A binder for this site on a predicted metallopeptidase from Acidilobales has two kinds of chemistry to satisfy. The edge of a β-strand offers backbone hydrogen bonds, while the surrounding surface mixes aromatic and methionine side chains with charged groups. The starting minibinder meets it with helices and a short terminal strand.

Target sequence: MGALITYQRDEALERAVKCVIESAGLNYIDPGRVYVIRSRGSRSRAIARIYSMPSAWRYALNMEPAYLIEFISEKFDRLTPGRKAEVIVHELLHIPMAFSGGLRPHGKYVNDRVAARIAARVDRSCLEALSLTGQQGLGR

Starting binder, the first lead: HDEEYEELASAVRPLIEFLDAAGKLSGDARRALLSFLRAIQRGEISAARARRAVDALVRVEDY

The two are predicted to dock like this:
Amino acid sequence: MGALITYQRDEALERAVKCVIESAGLNYIDPGRVYVIRSRGSRSRAIARIYSMPSAWRYALNMEPAYLIEFISEKFDRLTPGRKAEVIVHELLHIPMAFSGGLRPHGKYVNDRVAARIAARVDRSCLEALSLTGQQGLGR
Amino acid sequence: HDEEYEELASAVRPLIEFLDAAGKLSGDARRALLSFLRAIQRGEISAARARRAVDALVRVEDY
């Protein structure tokens, strides 16, 4: 019952997310300020989550706007590379055009249809990088 | 009750990782956040108070 959720940085997945930002044309997003972690042991129904910090805390910590994306390994790792790209784009769409440190809610600008359309622009090299994430052995 | 505290504690862990990735997690801040996490896990803070504190620190959108 009380299995602990573990979290870790994943630099390879973070590089793949940066690849997606660039190849999908999301130029308002600073890839150096989008961080990536994985969770394991989560019972969440979510596949991914994006976090931001309220402006008062960013001011108090002398922190520029930044975002953290959590990928729920149990849900995310079994997706095809194309579906992984759609999930990544969906989370990135929550980032406002001003890169302000806020989050846009689901709606006109953040939904599965928009995410799929934008993710279709993602380069094959990014999809290849995504296909390798979450695997311990090589699938060659 | 246990589910609520577990859910709140699971929000604090990503906050620790967020601050660490941003280079804003001092040794003192890490100790304070870990102490807060333990207080949530032990039920030493009311769930309502813990929820308000967590909501003041992060905003989240799920996929």

All structures and binding effects here are computed predictions, not experimental measurements.

## Variant 1: position 61

Swapping in arginine in place of Glu61 is predicted to leave the design a weaker binder. Glu61, in the binder's strand, pairs its backbone with target Ile50 and rests against target His94 and Leu103. The variant has no reliable modelled pose, so contacts cannot explain the loss. The starting design remains the current lead.

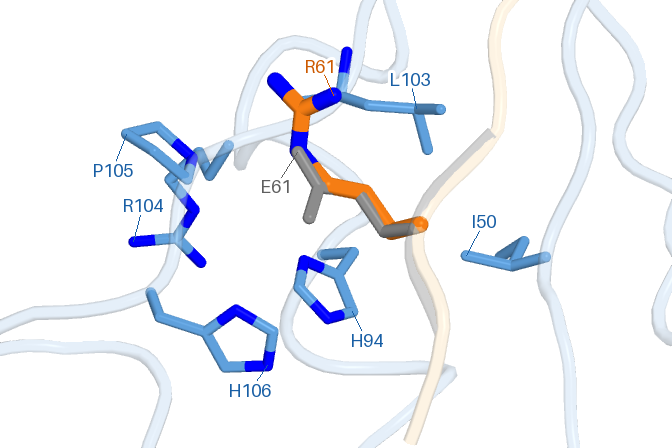
Arginine (orange) in place of binder Glu61 (gray), with target residues including Ile50, His94 and Leu103 in blue. The close-ups each come from a single predicted structure, whose polar contacts are dashed; only those that persist from model to model count as bonds in the text.

## Variant 2: position 17

Methionine in place of Glu17 is predicted to benefit binding. From the binder's first helix, glutamate meets only target Ile37, whereas methionine also reaches Tyr7, Gln8 and Arg9. Binder Pro14 gains contact with Ile37 too. A flexible, uncharged side chain probably covers this sheet surface better, and the mutation is kept.

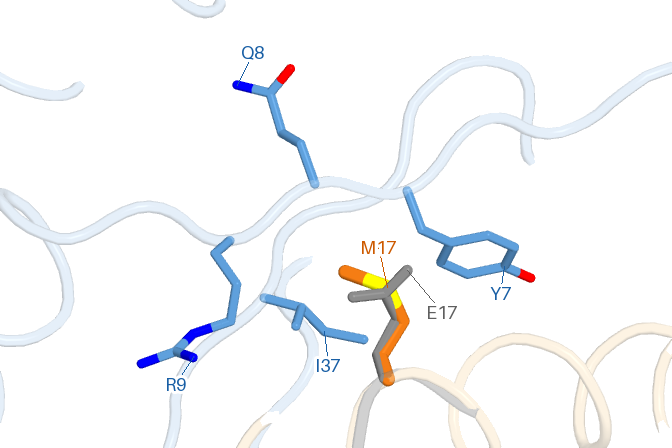
Methionine in place of Glu17, with target Tyr7, Gln8, Arg9 and Ile37.

## Variant 3: positions 57 and 61

A variant with glutamine in place of Leu57 and isoleucine in place of Glu61 is set against the current lead, and its predicted binding is far inferior. In the lead, Leu57 of the third helix lies against target Trp57, and Glu61 pairs with the target's strand. The variant cannot be placed confidently, and neither mutation can be blamed alone. Both are dropped.

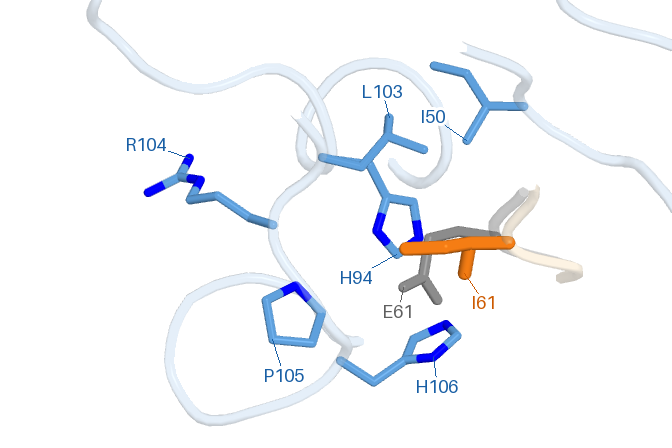
Isoleucine in place of Glu61, with target Ile50, His94 and Leu103.

## Variant 4: position 61

With arginine in place of Glu61, now alongside Met17, predicted binding rises. Arginine keeps the pairing with target Ile50 and the contacts with His94 and Leu103, while binder Tyr63 loses touch with target Glu91. These contacts do not explain the gain, but the contrast with variant 1 suggests that the effect depends on the surrounding sequence. Arg61 is carried forward.

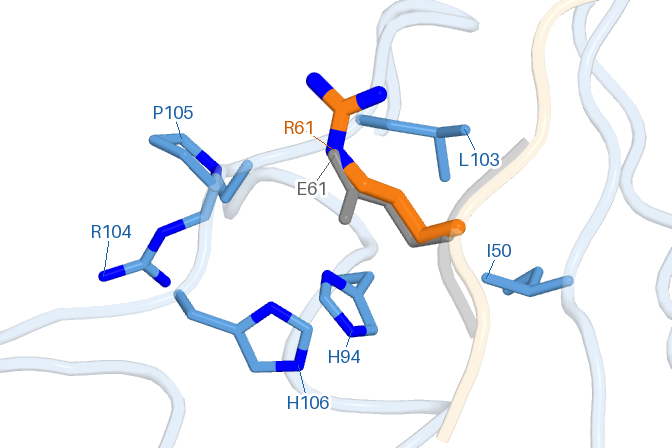
Arginine in place of Glu61, with target Ile50, His94 and Leu103.

## Variant 5: position 19

According to the prediction, the variant with phenylalanine in place of Leu19 binds far worse than the current lead. Leucine, in the first helix, sits against target Met53; with phenylalanine, no dependable pose emerges. The rigid ring may fit that space poorly. Leucine stays.

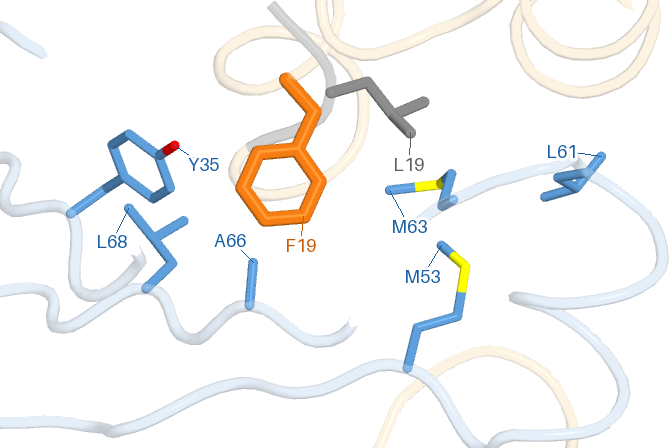
Phenylalanine in place of Leu19, with target Met53, Leu61 and Met63.

## Variant 6: position 57

Swapping in tryptophan in place of Leu57 is expected to give a weaker binder. The new ring still meets target Trp57, but binder Val58 loses its contact with target Tyr51. The altered shape may disturb neighbouring packing, and the mutation is discarded.

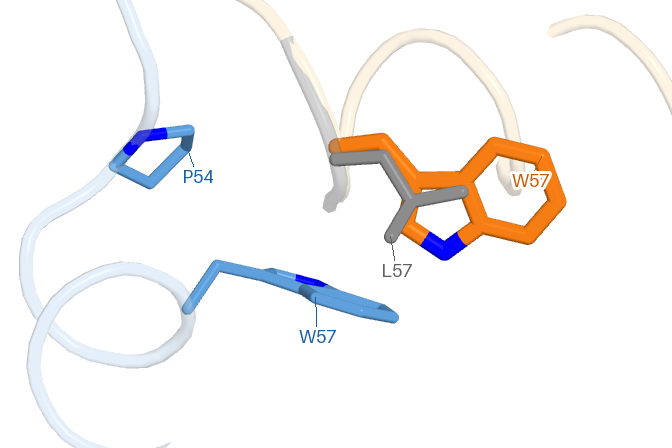
Tryptophan in place of binder Leu57, with target Pro54 and Trp57.

## Variant 7: position 58

Glycine in place of Val58 is predicted to be highly detrimental. Valine, in the loop before the binder's strand, leans on target Tyr51, whereas glycine only grazes Ser52 and Pro54. Binder Phe18 gains target Met53, but binder Pro14, Ala22 and Arg59 part from target Ile37, Met63 and Pro54, respectively. Lost packing and a looser loop may both contribute. Valine is retained.

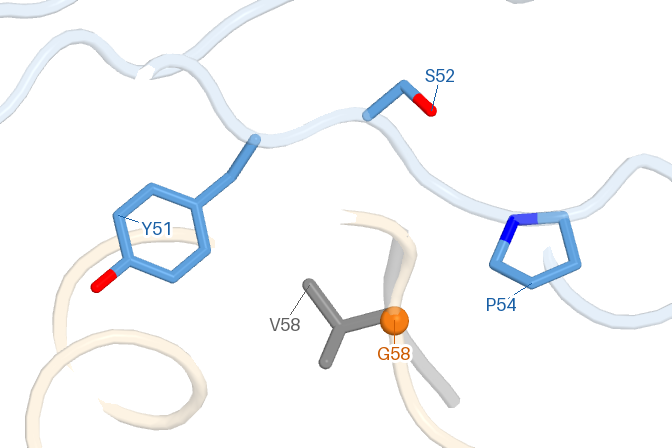
Glycine in place of Val58, with target Tyr51, Ser52 and Pro54.

## Variant 8: position 11

Set against the current lead, the variant with glutamate in place of Ala11 shows superior predicted binding. Alanine has no lasting target contact, and glutamate merely brushes target Tyr51. Nearby in the first helix, however, Ser10 gains a hydrogen bond to target Arg49, Arg13 gains one to the backbone of target Ile5, and Phe18 reaches target Met53. Binder Met17 loses target Arg9, and binder Ala56 loses its backbone hydrogen bond to target Trp57. The benefit may be indirect, and Glu11 is kept.

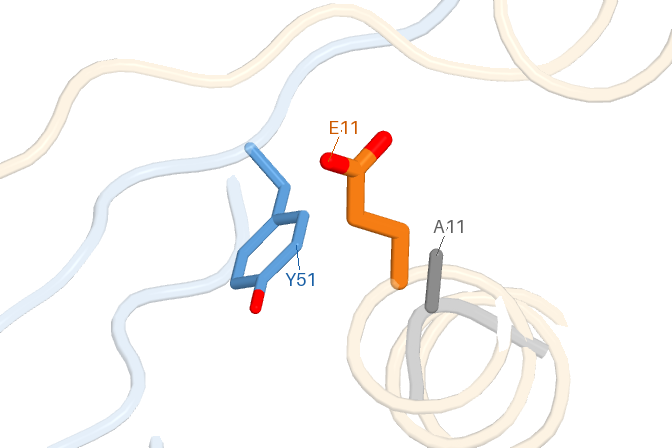
Glutamate in place of Ala11, with target Tyr51.

## Variant 9: position 34

With glutamate in place of Leu34, computed binding rises. This position in the second helix makes no steady target contact with either side chain, so the interface offers no explanation. Glu34 joins the current lead.

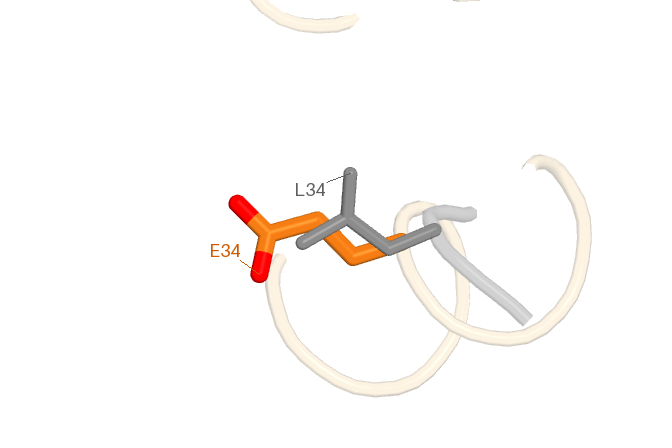
Glutamate in place of Leu34, with no target residue close enough to draw.

## Variant 10: position 58

According to the prediction, the variant with isoleucine in place of Val58 binds about as well as the current lead. Both residues contact target Tyr51, and either branched side chain appears to supply what glycine lacks. Valine stays.

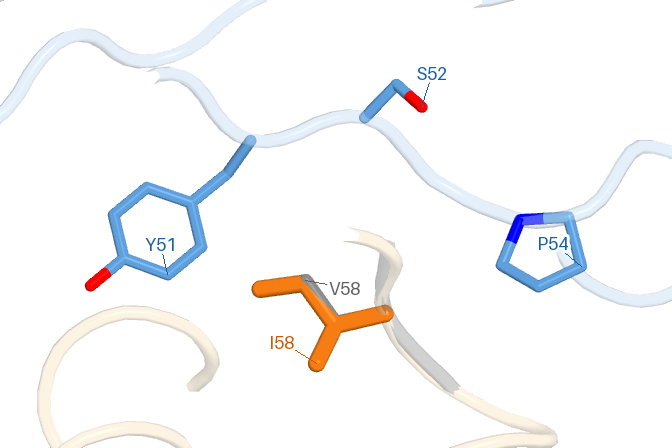
Isoleucine in place of Val58, with target Tyr51, Ser52 and Pro54.

## Variant 11: positions 29 and 53

Swapping in threonine in place of Ala29 and isoleucine in place of Ala53 is predicted to make a stronger binder. These positions, in the second and third helices, make no persistent target contact before or after. The gain is unexplained and cannot be assigned to either mutation alone. Both are carried forward.

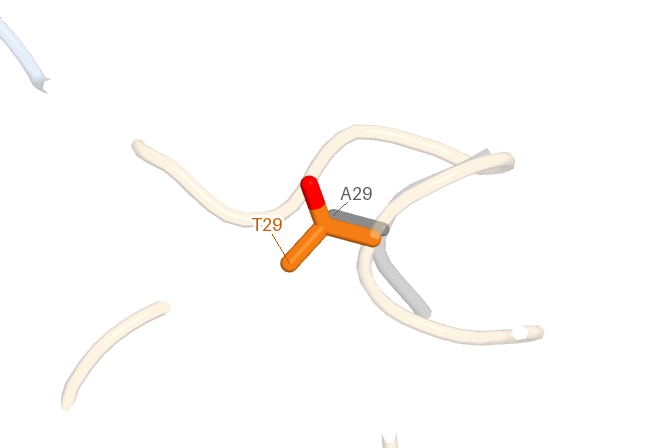
Threonine in place of Ala29, with no target residue close enough to draw.

## Variant 12: position 13

Glutamine in place of Arg13 is predicted to be roughly neutral. Either side chain reaches from the first helix to target Tyr7, suggesting that this contact needs no positive charge. The current lead is unchanged.

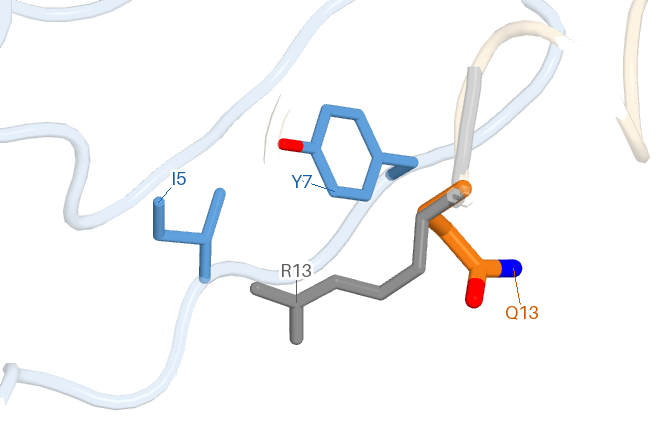
Glutamine in place of Arg13, with target Ile5 and Tyr7.

## Variant 13: position 57

Compared with the current lead, the variant with phenylalanine in place of Leu57 has far inferior modelled binding. The ring still touches target Trp57, but the hydrogen bond from leucine's backbone to that residue disappears, and binder Phe18 loses target Met53. Since the larger tryptophan costs less, albeit in an earlier lead, shape may matter more than bulk. Leucine is retained.

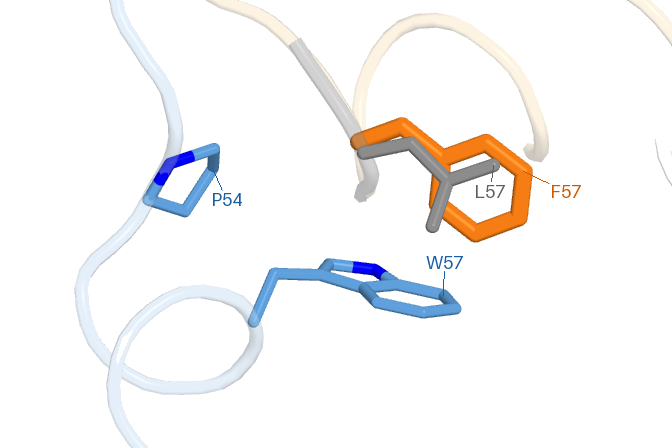
Phenylalanine in place of binder Leu57, with target Pro54 and Trp57.

## Variant 14: position 18

With tyrosine in place of Phe18, predicted binding falls. Phenylalanine projects from the first helix among target Tyr35, Tyr51, Ser52, Met53, Met63, Ala66, Tyr67 and Leu68. Tyrosine adds a hydrogen bond to the Ala66 backbone but loses Tyr35 and Tyr51. Elsewhere, binder Met17 regains target Arg9 and binder Arg61 hydrogen-bonds to the backbone of target Leu103, while binder Leu57 loses its hydrogen bond. Accommodating the hydroxyl probably compromises the ring's packing, and phenylalanine stays.

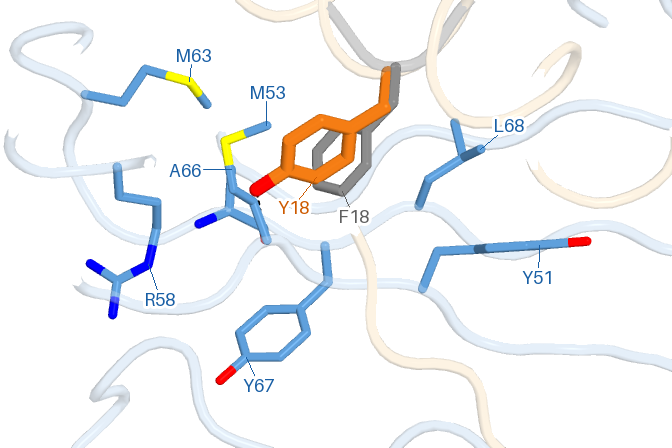
Tyrosine in place of Phe18, with target Tyr51, Met53, Met63 and Ala66.

## Variant 15: position 60

According to the prediction, the variant with tryptophan in place of Val60 binds far worse than the current lead. Valine, in the binder's strand, fits against target Arg49 and Tyr51; tryptophan finds no stable contact, and the binder shifts. Its Leu15 and Thr29 now meet target Trp57, while its Ser10, Pro14 and Phe18 lose target Arg49, Ile37 and Met63, respectively. The indole is probably too large for the original arrangement and is not kept.

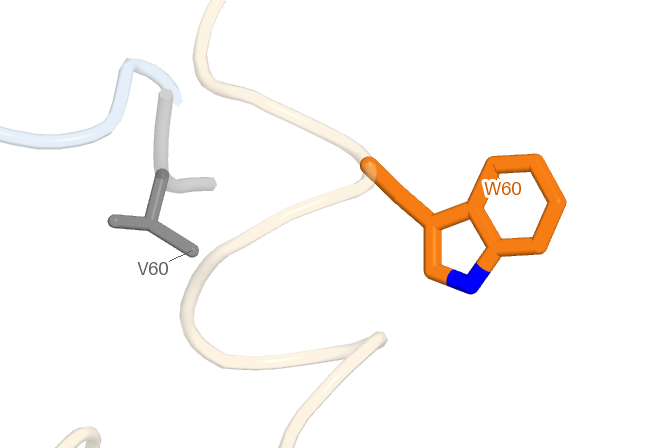
Tryptophan in place of Val60, with the old binder laid onto the new pose and no target residue close enough to draw.

## Variant 16: position 19

Swapping in glutamate in place of Leu19 is predicted to leave a far weaker binder. Leucine contacts target Met53, whereas the variant has no trustworthy pose. Taken with variant 5, this suggests a need for both nonpolar character and a leucine-like shape. The mutation is dropped.

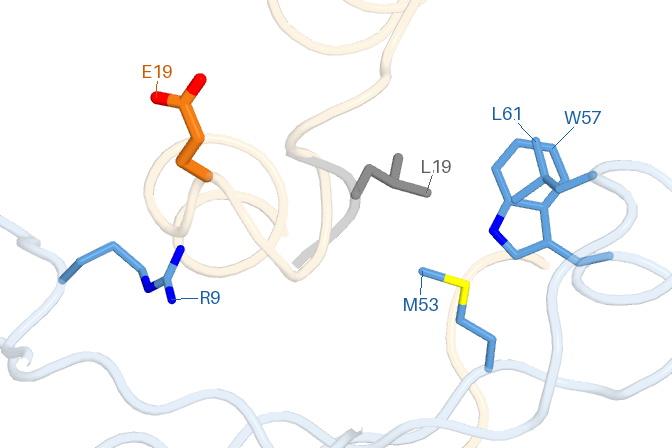
Glutamate in place of Leu19, laid onto the earlier design's pose, with target Arg9, Met53, Trp57 and Leu61.

## The resulting design

The best design is variant 11, predicted to bind far better than the start and modelled with a confident interface. It carries Glu11, Met17, Thr29, Glu34, Ile53 and Arg61.

Final sequence: HDEEYEELASEVRPLIMFLDAAGKLSGDTRRALESFLRAIQRGEISAARARRIVDALVRVRDY

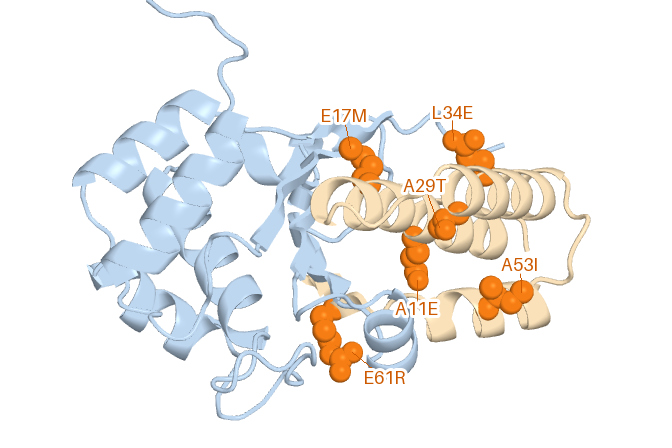
The final complex, with the target pale blue, the binder pale orange and side chains that differ from the start as orange spheres.

The predictions favor a binder that combines strand pairing with closely fitted nonpolar packing. Binder residues 59, 61 and 63 pair their backbones with the target strand spanning Ile47 to Ser52. Binder Asp62 forms a salt bridge with target Arg49, and binder Tyr63 hydrogen-bonds to target Asp112, although neither binder residue is varied here. Arginine is favored at binder position 61 once Met17 is present.

On the binder's first helix, the predictions favor methionine at 17, phenylalanine at 18 and leucine at 19, with glutamate at 11 and either arginine or glutamine at 13. Around the start of its strand, they favor leucine at 57, valine or isoleucine at 58, and compact valine at 60. Away from the interface, Glu34 and the pair Thr29 and Ile53 help for reasons the contacts do not reveal. The changes to avoid, by these predictions, are a ring hydroxyl at 18, a negative charge at 19, glycine at 58, and aromatic rings in place of the aliphatic side chains at 19, 57 and 60.